# Nanobody mutations at a helical site on an archaeal PadR regulator

The site on this archaeal PadR family transcriptional regulator posed a mixed chemical problem. Its helices presented mostly leucines and phenylalanines, which offer no side-chain hydrogen bonds, while the adjoining loops presented arginines and polar backbone. A nanobody had to cover the oily surface without stranding the polar groups beside it. All structures and binding effects here were computed, and none was tested at the bench.

Target sequence: MRGLLGFLILFLLSKKPMHGQEIADELAKRRGDKPSPGTIYPALKSLKYAGFLREEEKVGKTITYSLTPRGMKAFHIAKRRFTRTFLGVLS

Starting nanobody: QVQLQESGGGLVQPGGSLRLSCAASGSIAGYDIVGWYRQAPGKQREPVAISLSGLVQLYAEPVKGRFTISRDNAQNKVYLQMNSLKPEDTAVYYCWLKRDDGSPGSWGQGTQVTVSS

Co-folded model of the target and the binder:
């Protein structure tokens, strides 16, 4: 199921800006497995490179991310794709 | 291989509510994708609700706004809250858990839900 992590990052950021540690903590809380820094930060960089998120603020070592308009559109497209995959064409 | 057992089915009048429970034999923490499917007499098993990592819930159109999927990793359970039940919701309901990898998902045994006046 490729792209699930990227989709979940877009979902979390669709709710509010978050920093990478908050994103990892939220995934661990809901899944029971915390993605490692070696997994989460490359995903964030890839999404940033694609133009889906931007850095809003850096306080010390902490970077807060938010979705761009392209990122919000990408989130909705990905959600439709997952719905089709798991619930069929129109679900 | 985790084993799954549903419960909470039964007979209910139209407009009523039921909460289905799916108990797992072990930890569900590594199962990123959890869902509920149903099979009515003479029909194929169809998806009802899917939860992606406990964060994103997807619902089949006929149940949107009436059904809610949730999970409790600490108790190794998955739930389906079914409100405003209609006769067309009559079916055997199955829970399903899958890891985000190539392995096949695990199916529950099923629980009967009958909505009838």
């Amino acid at each position: 199921m490729r792209g699930l992590l990227g989709f979940l990052i877009l979902f979390l950021l669709s709710k509010k800006p978050m920093h990478g540690q908050e994103i990892a903590d939220e995934l661990a809380k809901r899944r029971g497995d915390k993605p490692s820094p070696g997994t989460i930060y490359p995903a964030l960089k890839s999404l940033k490179y694609a133009g889906f998120l931007r850095e809003e603020e850096k306080v010390g070592k902490t970077i807060t991310y938010s979705l761009t308009p392209r990122g919000m559109k990408a989130f909705h497209i990905a959600k439709r794709r997952f719905t089709r995959t798991f619930l069929g064409v129109l679900s | 291989q985790v084993q799954l057992q549903e419960s909470g089915g039964g007979l209910v009048q139209p407009g009523g509510s039921l909460r289905l429970s799916c108990a797992a034999s072990g930890s569900i923490a590594g199962y990123d994708i959890v869902g509920w499917y149903r099979q009515a007499p003479g029909k194929q098993r169809e998806p009802v609700a899917i939860s992606l990592s406990g964060l994103v819930q997807l619902y089949a159109e006929p149940v949107k706004g009436r059904f809610t999927i949730s999970r409790d990793n600490a108790q190794n359970k998955v739930y389906l809250q079914m409100n405003s039940l209609k006769p067309e919701d009559t079916a055997v309901y199955y829970c399903w858990l899958k890891r985000d990898d190539g392995s096949p998902g695990s199916w529950g045994q099923g629980t009967q839900v009958t909505v009838s006046s």

Residues are numbered sequentially along each chain, not by an antibody scheme. Each mutant was built on, and compared with, the best design so far, called the working design.

## 1. Leu52Ser/Asp100Leu

Leu52Ser/Asp100Leu was a far poorer predicted binder than the start. In CDR2, Leu52 had nestled among the target's Leu4, Phe7, Phe82 and Phe86, while Asp100 in CDR3 lay against its Met1 and Leu4. The mutant could not be placed reliably. Serine plausibly left the hydrophobic cluster unfilled, but either mutation could have contributed.

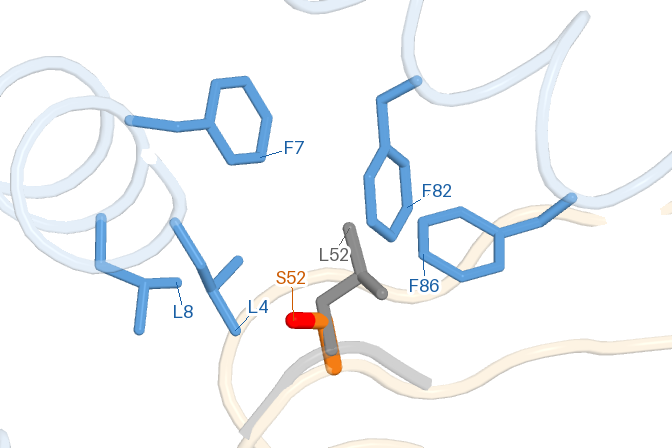
Leu52Ser near target Leu4, Phe7, Phe82 and Phe86, with the old side chain gray, the new one orange and the target's residues blue. These views use one predicted model apiece and draw its polar contacts as dashes; the text follows the consensus of the predictions, so the two can differ.

## 2. Leu52Pro

With Leu52Pro alone, predicted binding was much weaker, and no dependable binding geometry emerged. Proline is nonpolar, but it lacks leucine's reach and constrains the backbone. Hydrophobicity by itself was apparently not enough here.

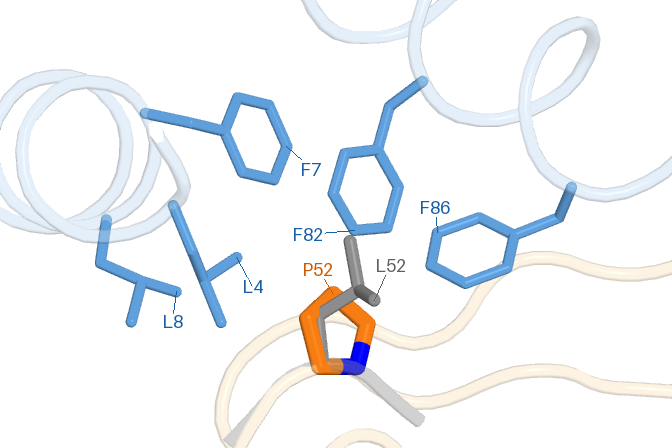
Leu52Pro beside target Leu4, Phe7, Phe82 and Phe86.

## 3. Asp32Trp/Tyr59Trp

Asp32Trp/Tyr59Trp ranked lower. In CDR1, Asp32 had formed a salt bridge with target Arg31, which tryptophan exchanged for packing against Leu4, Leu5 and Arg31. CDR2 position 59 only grazed target Leu87 with either ring. The binder's Ile33 gained target Leu4, and its Asp100 lost Met1. The added packing may not have repaid the lost charge pair.

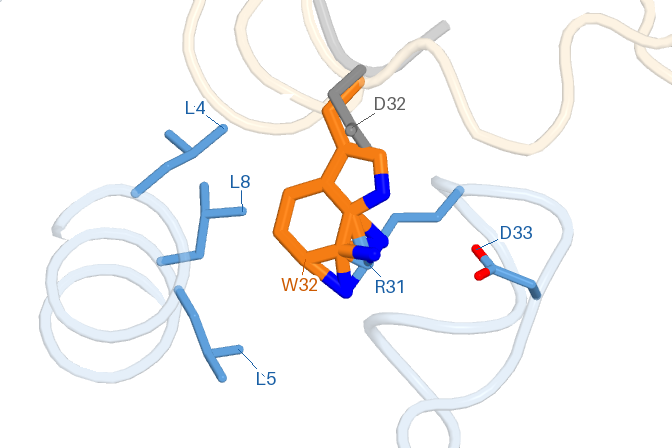
Asp32Trp with target Leu4, Leu5 and Arg31.

## 4. Asp32Gly/Leu52Glu/Asp100Asn

Asp32Gly/Leu52Glu/Asp100Asn was predicted to impair binding severely, and its pose was uncertain. Glycine removed the acid that had paired with target Arg31, and glutamate put a charge where leucine had met nonpolar side chains. Both were plausible costs, and the effect of Asn100 could not be separated from them.

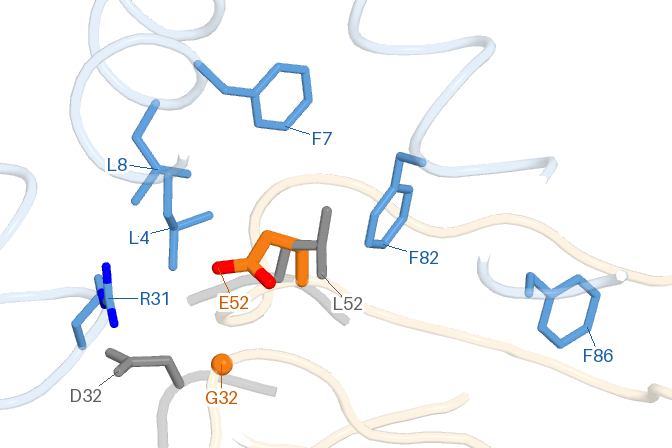
Leu52Glu and Asp32Gly with target Leu4, Phe7, Arg31, Phe82 and Phe86.

## 5. Ile50Phe/Asp100Asn

Ile50Phe/Asp100Asn strengthened the modelled interaction and became the working design. In CDR2, Ile50 had touched only target Phe86, whereas the longer phenylalanine also reached Leu87. The binder's Leu58 shifted from Leu87 to Phe86. Asn100 kept the contacts with target Met1 and Leu4 and added a hydrogen bond to the Met1 backbone. Either wider coverage or the new bond could have helped.

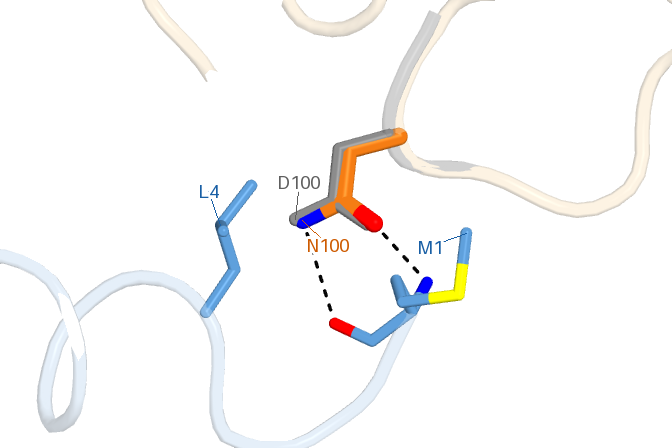
Asp100Asn next to target Met1 and Leu4.

## 6. Leu58Ser

Leu58Ser ranked far lower and left no trustworthy pose. This CDR2 leucine had rested on target Phe82 and Phe86. A short, polar side chain presumably could not cover those rings.

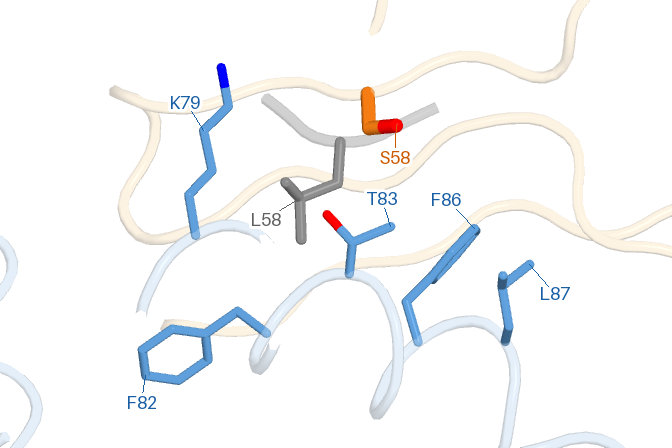
Leu58Ser facing target Phe82, Thr83, Phe86 and Leu87.

## 7. Ser53Arg/Leu55Ile/Lys98Met

Ser53Arg/Leu55Ile/Lys98Met was a better predicted binder, and all three mutations were carried forward. In CDR2, Arg53 kept serine's contacts with target Leu8 and Arg31, added Leu4 and hydrogen-bonded to the Asp33 backbone, although it brought a positive charge close to Arg31. Ile55 added target Leu27 to leucine's contacts with Leu8, Phe11, Leu12 and Arg30. In CDR3, Met98 brushed target Met1 and Phe86, where lysine had made no lasting contact.

The backbones of binder Ala29 and Gly54 also gained hydrogen bonds to target Arg31 and Arg30, respectively. Binder Asp32 packed against Arg31, while Asn100 lost Leu4. Closer engagement of the arginine-bearing loop may have outweighed the repulsion, but no single mutation could be credited.

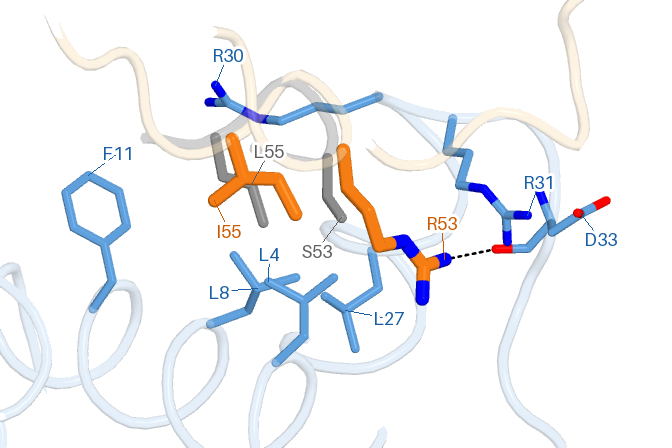
Leu55Ile and Ser53Arg among target Leu4, Leu8, Phe11, Leu27, Arg30, Arg31 and Asp33.

## 8. Phe50Ile/Asn100Asp

Phe50Ile/Asn100Asp, which restored two starting residues, made predicted binding much weaker. Ile50 held target Phe86 but lost Leu87, and the binder's Leu58 came away from Phe86. Asp100 kept the hydrogen bond to the target's Met1 backbone and added Leu4. The visible losses thus lay around position 50, though a cost from the restored charge was also possible.

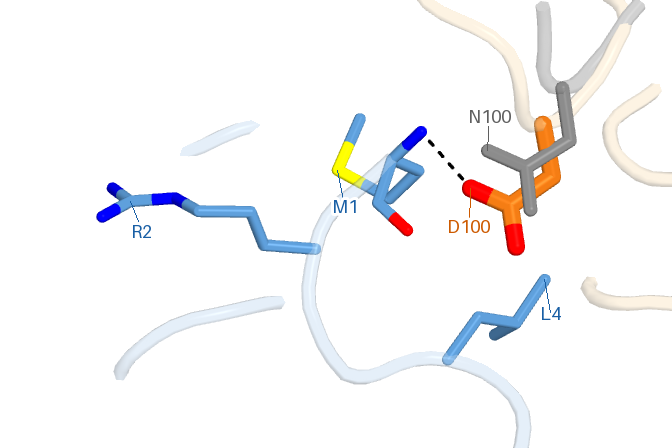
Asn100Asp beside target Met1, Arg2 and Leu4.

## 9. Leu52Tyr/Asn100Lys

The modelled interaction became far weaker with Leu52Tyr/Asn100Lys, which had no well-defined pose. Tyrosine may have been too bulky or polar for leucine's place among the target phenylalanines. Lysine replaced the amide bonded to the target's Met1 backbone with a positive charge near its N-terminus and Arg2. Either could have been responsible.

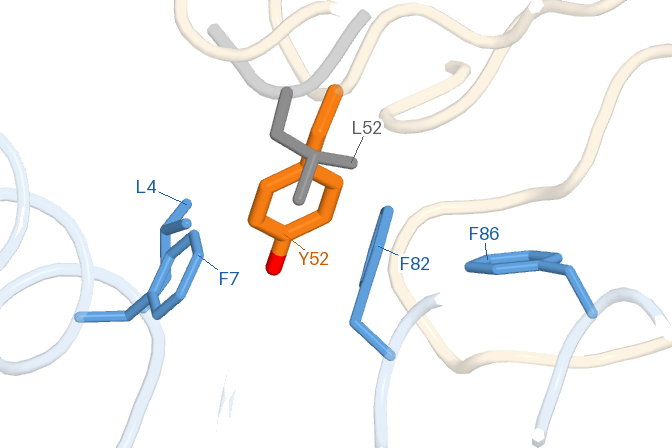
Leu52Tyr amid target Leu4, Phe7, Phe82 and Phe86.

## 10. Val56Phe

Val56Phe was predicted to improve binding and joined the working design. In CDR2, valine had contacted target Phe7, Leu8 and Phe11. Phenylalanine kept both aromatic neighbours, gave up Leu8 and reached Lys79. Meanwhile, binder Leu58 moved from target Phe82 to Thr83, and binder Asp32 lost Arg31. A broad ring probably covered the two phenylalanines and the lysine's hydrocarbon stem more fully.

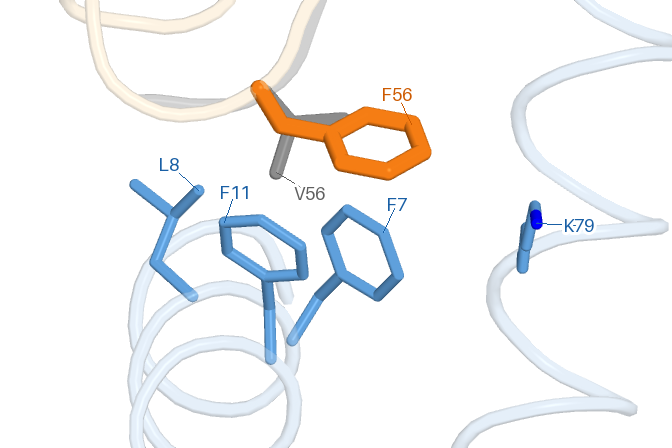
Val56Phe with target Phe7, Leu8, Phe11 and Lys79.

## 11. Phe50Leu

Phe50Leu was a much poorer predicted binder. Like isoleucine before it, leucine met target Phe86 but not Leu87, and the binder's Leu52 also lost Phe86. This single mutation suggested that the ring both spanned the two target residues and supported the packing around it.

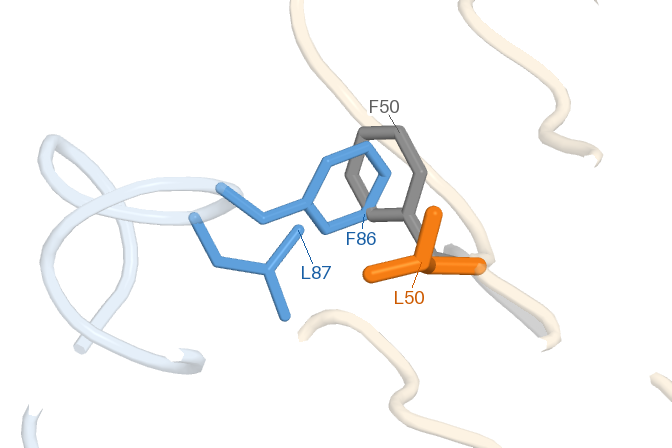
Phe50Leu against target Phe86 and Leu87.

## 12. Phe50Val/Arg53Met/Met98Trp

Phe50Val/Arg53Met/Met98Trp ranked far lower. Val50 again fell short of target Leu87. Met53 kept target Leu4 and Leu8 and added Arg31, but could not replace arginine's backbone hydrogen bond, which in the working design now went to target Leu27. Trp98 made fuller contact with target Met1, while binder Ile55 lost Leu12. Given mutant 11, losing the ring at position 50 might alone have explained the drop.

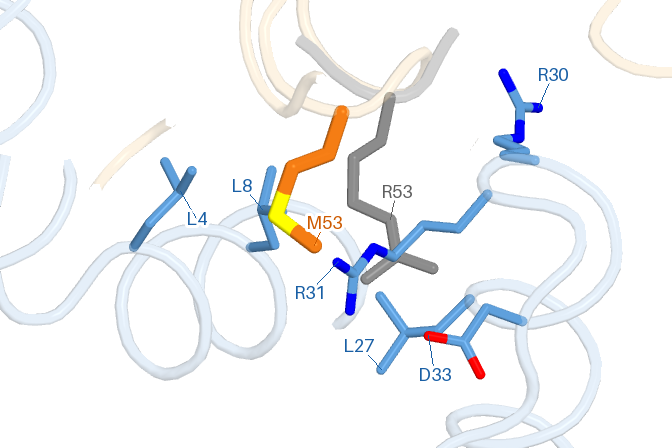
Arg53Met near target Leu4, Leu8, Leu27 and Arg31.

## 13. Phe50Tyr/Arg53Glu/Leu58Met

Predicted binding fell sharply with Phe50Tyr/Arg53Glu/Leu58Met, and the complex could not be modelled with confidence. Tyrosine added a hydroxyl to the ring that had faced target Phe86 and Leu87, and methionine replaced the branched leucine beside Thr83 and Phe86. Glutamate might have seemed suited to the target's arginines, but it cannot donate a hydrogen bond to backbone. The individual effects were unresolved.

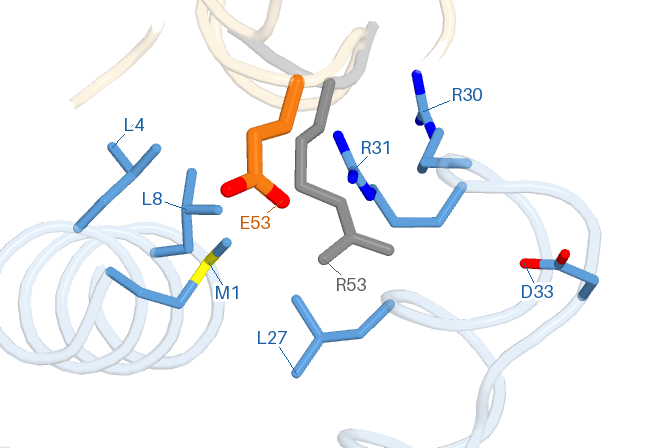
Arg53Glu with target Leu4, Leu8, Leu27, Arg30 and Arg31.

## 14. Asp32Glu/Phe50Leu/Phe56Ile

Asp32Glu/Phe50Leu/Phe56Ile greatly weakened the modelled interaction and gave no credible pose. It removed the rings that had covered target Phe86 and Leu87 on one side and Phe7, Phe11 and Lys79 on the other. Phe50Leu had been costly alone, so little could be learned about Ile56 or about lengthening Asp32, which by then lay against target Leu4.

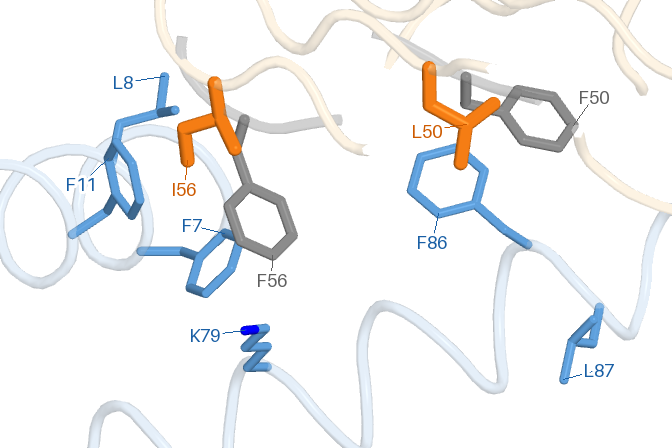
Phe56Ile and Phe50Leu with target Phe7, Phe11, Lys79, Phe86 and Leu87.

## 15. Gly30Asn/Arg53Tyr

Gly30Asn/Arg53Tyr was a poorer predicted binder. CDR1 position 30 made no stable contact before or after. Tyr53 lay against target Leu4, Leu8, Leu27 and Arg31, exchanging the Leu27 backbone hydrogen bond for one to Arg31. However, binder Asp32 lost target Leu4, and Leu52 lost Phe7. The rigid ring may have displaced its neighbours, or losing glycine may have altered CDR1.

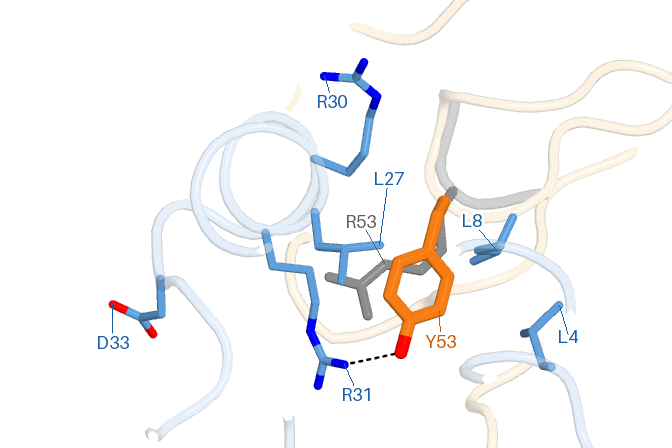
Arg53Tyr beside target Leu4, Leu8, Leu27 and Arg31.

## 16. Asn100Leu

Asn100Leu was predicted to impair binding greatly. Asparagine had packed against target Met1 and hydrogen-bonded to its backbone, whereas leucine lost both interactions and touched Leu4 instead. The target's N-terminus seemed to need a polar partner, although mutant 8 showed that this bond alone did not secure a high rank.

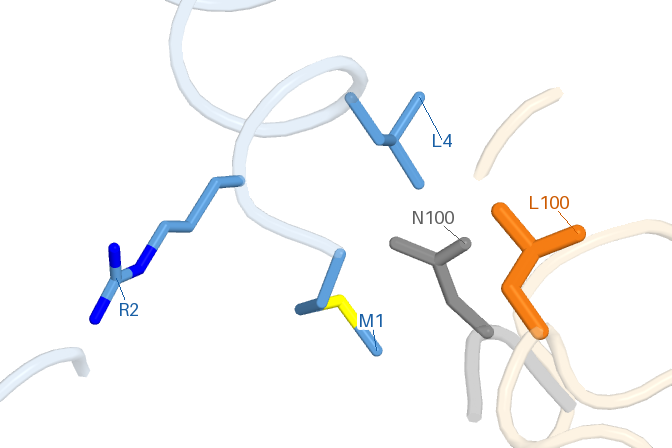
Asn100Leu near target Met1, Arg2 and Leu4.

## 17. Ala29Ser

Ala29Ser left predicted binding essentially unchanged and was not adopted. By this stage the CDR1 alanine only skimmed target Arg30, Arg31 and Gly32, and serine made no persistent contact. There was probably little to gain or lose at this edge.

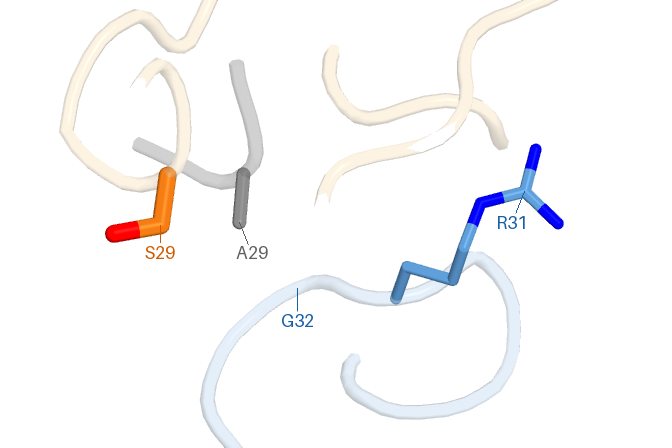
Ala29Ser near target Arg31 and Gly32.

## The final design and what the target favors

The best design was mutant 10, which carried Ile50Phe, Ser53Arg, Leu55Ile, Val56Phe, Lys98Met and Asp100Asn. It ranked far higher than the start, and its interface was predicted with moderate confidence.

Final nanobody: QVQLQESGGGLVQPGGSLRLSCAASGSIAGYDIVGWYRQAPGKQREPVAFSLRGIFQLYAEPVKGRFTISRDNAQNKVYLQMNSLKPEDTAVYYCWLMRNDGSPGSWGQGTQVTVSS

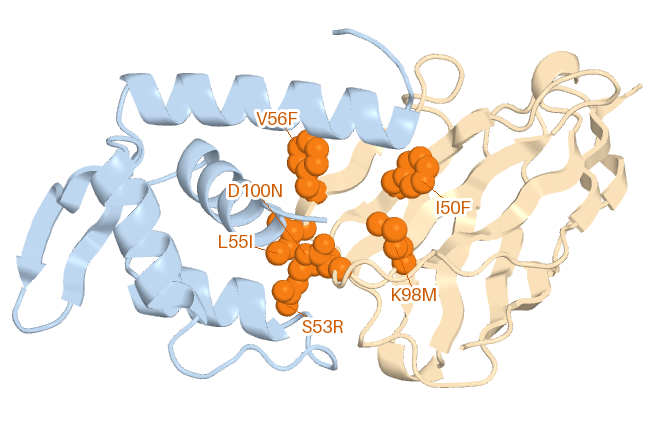
The final complex, with the target pale blue, the binder pale orange and side chains that differ from the start as orange spheres.

The predictions favored a closely fitted hydrophobic CDR2. Single mutations supported Phe50 across target Phe86 and Leu87, Leu52 among Leu4, Phe7, Phe82 and Phe86, Phe56 against Phe7, Phe11 and Lys79, and Leu58 beside Thr83 and Phe86. The binder's Ile33, Pro47 and Trp96 completed the cover over target Phe86 and Leu87 but were never varied.

At the margins, the predictions favored hydrogen bonds to target backbone, from Asn100 to Met1 and from Arg53 to Leu27. Arg53 and the neighbouring Ile55, which covered target Leu8, Phe11, Leu12 and Leu27, were supported only as part of a group of mutations.

The changes to avoid were smaller aliphatic residues at binder position 50, serine at 58 and leucine at 100. Leu52 was best left alone, since every mutant that replaced it ranked far lower.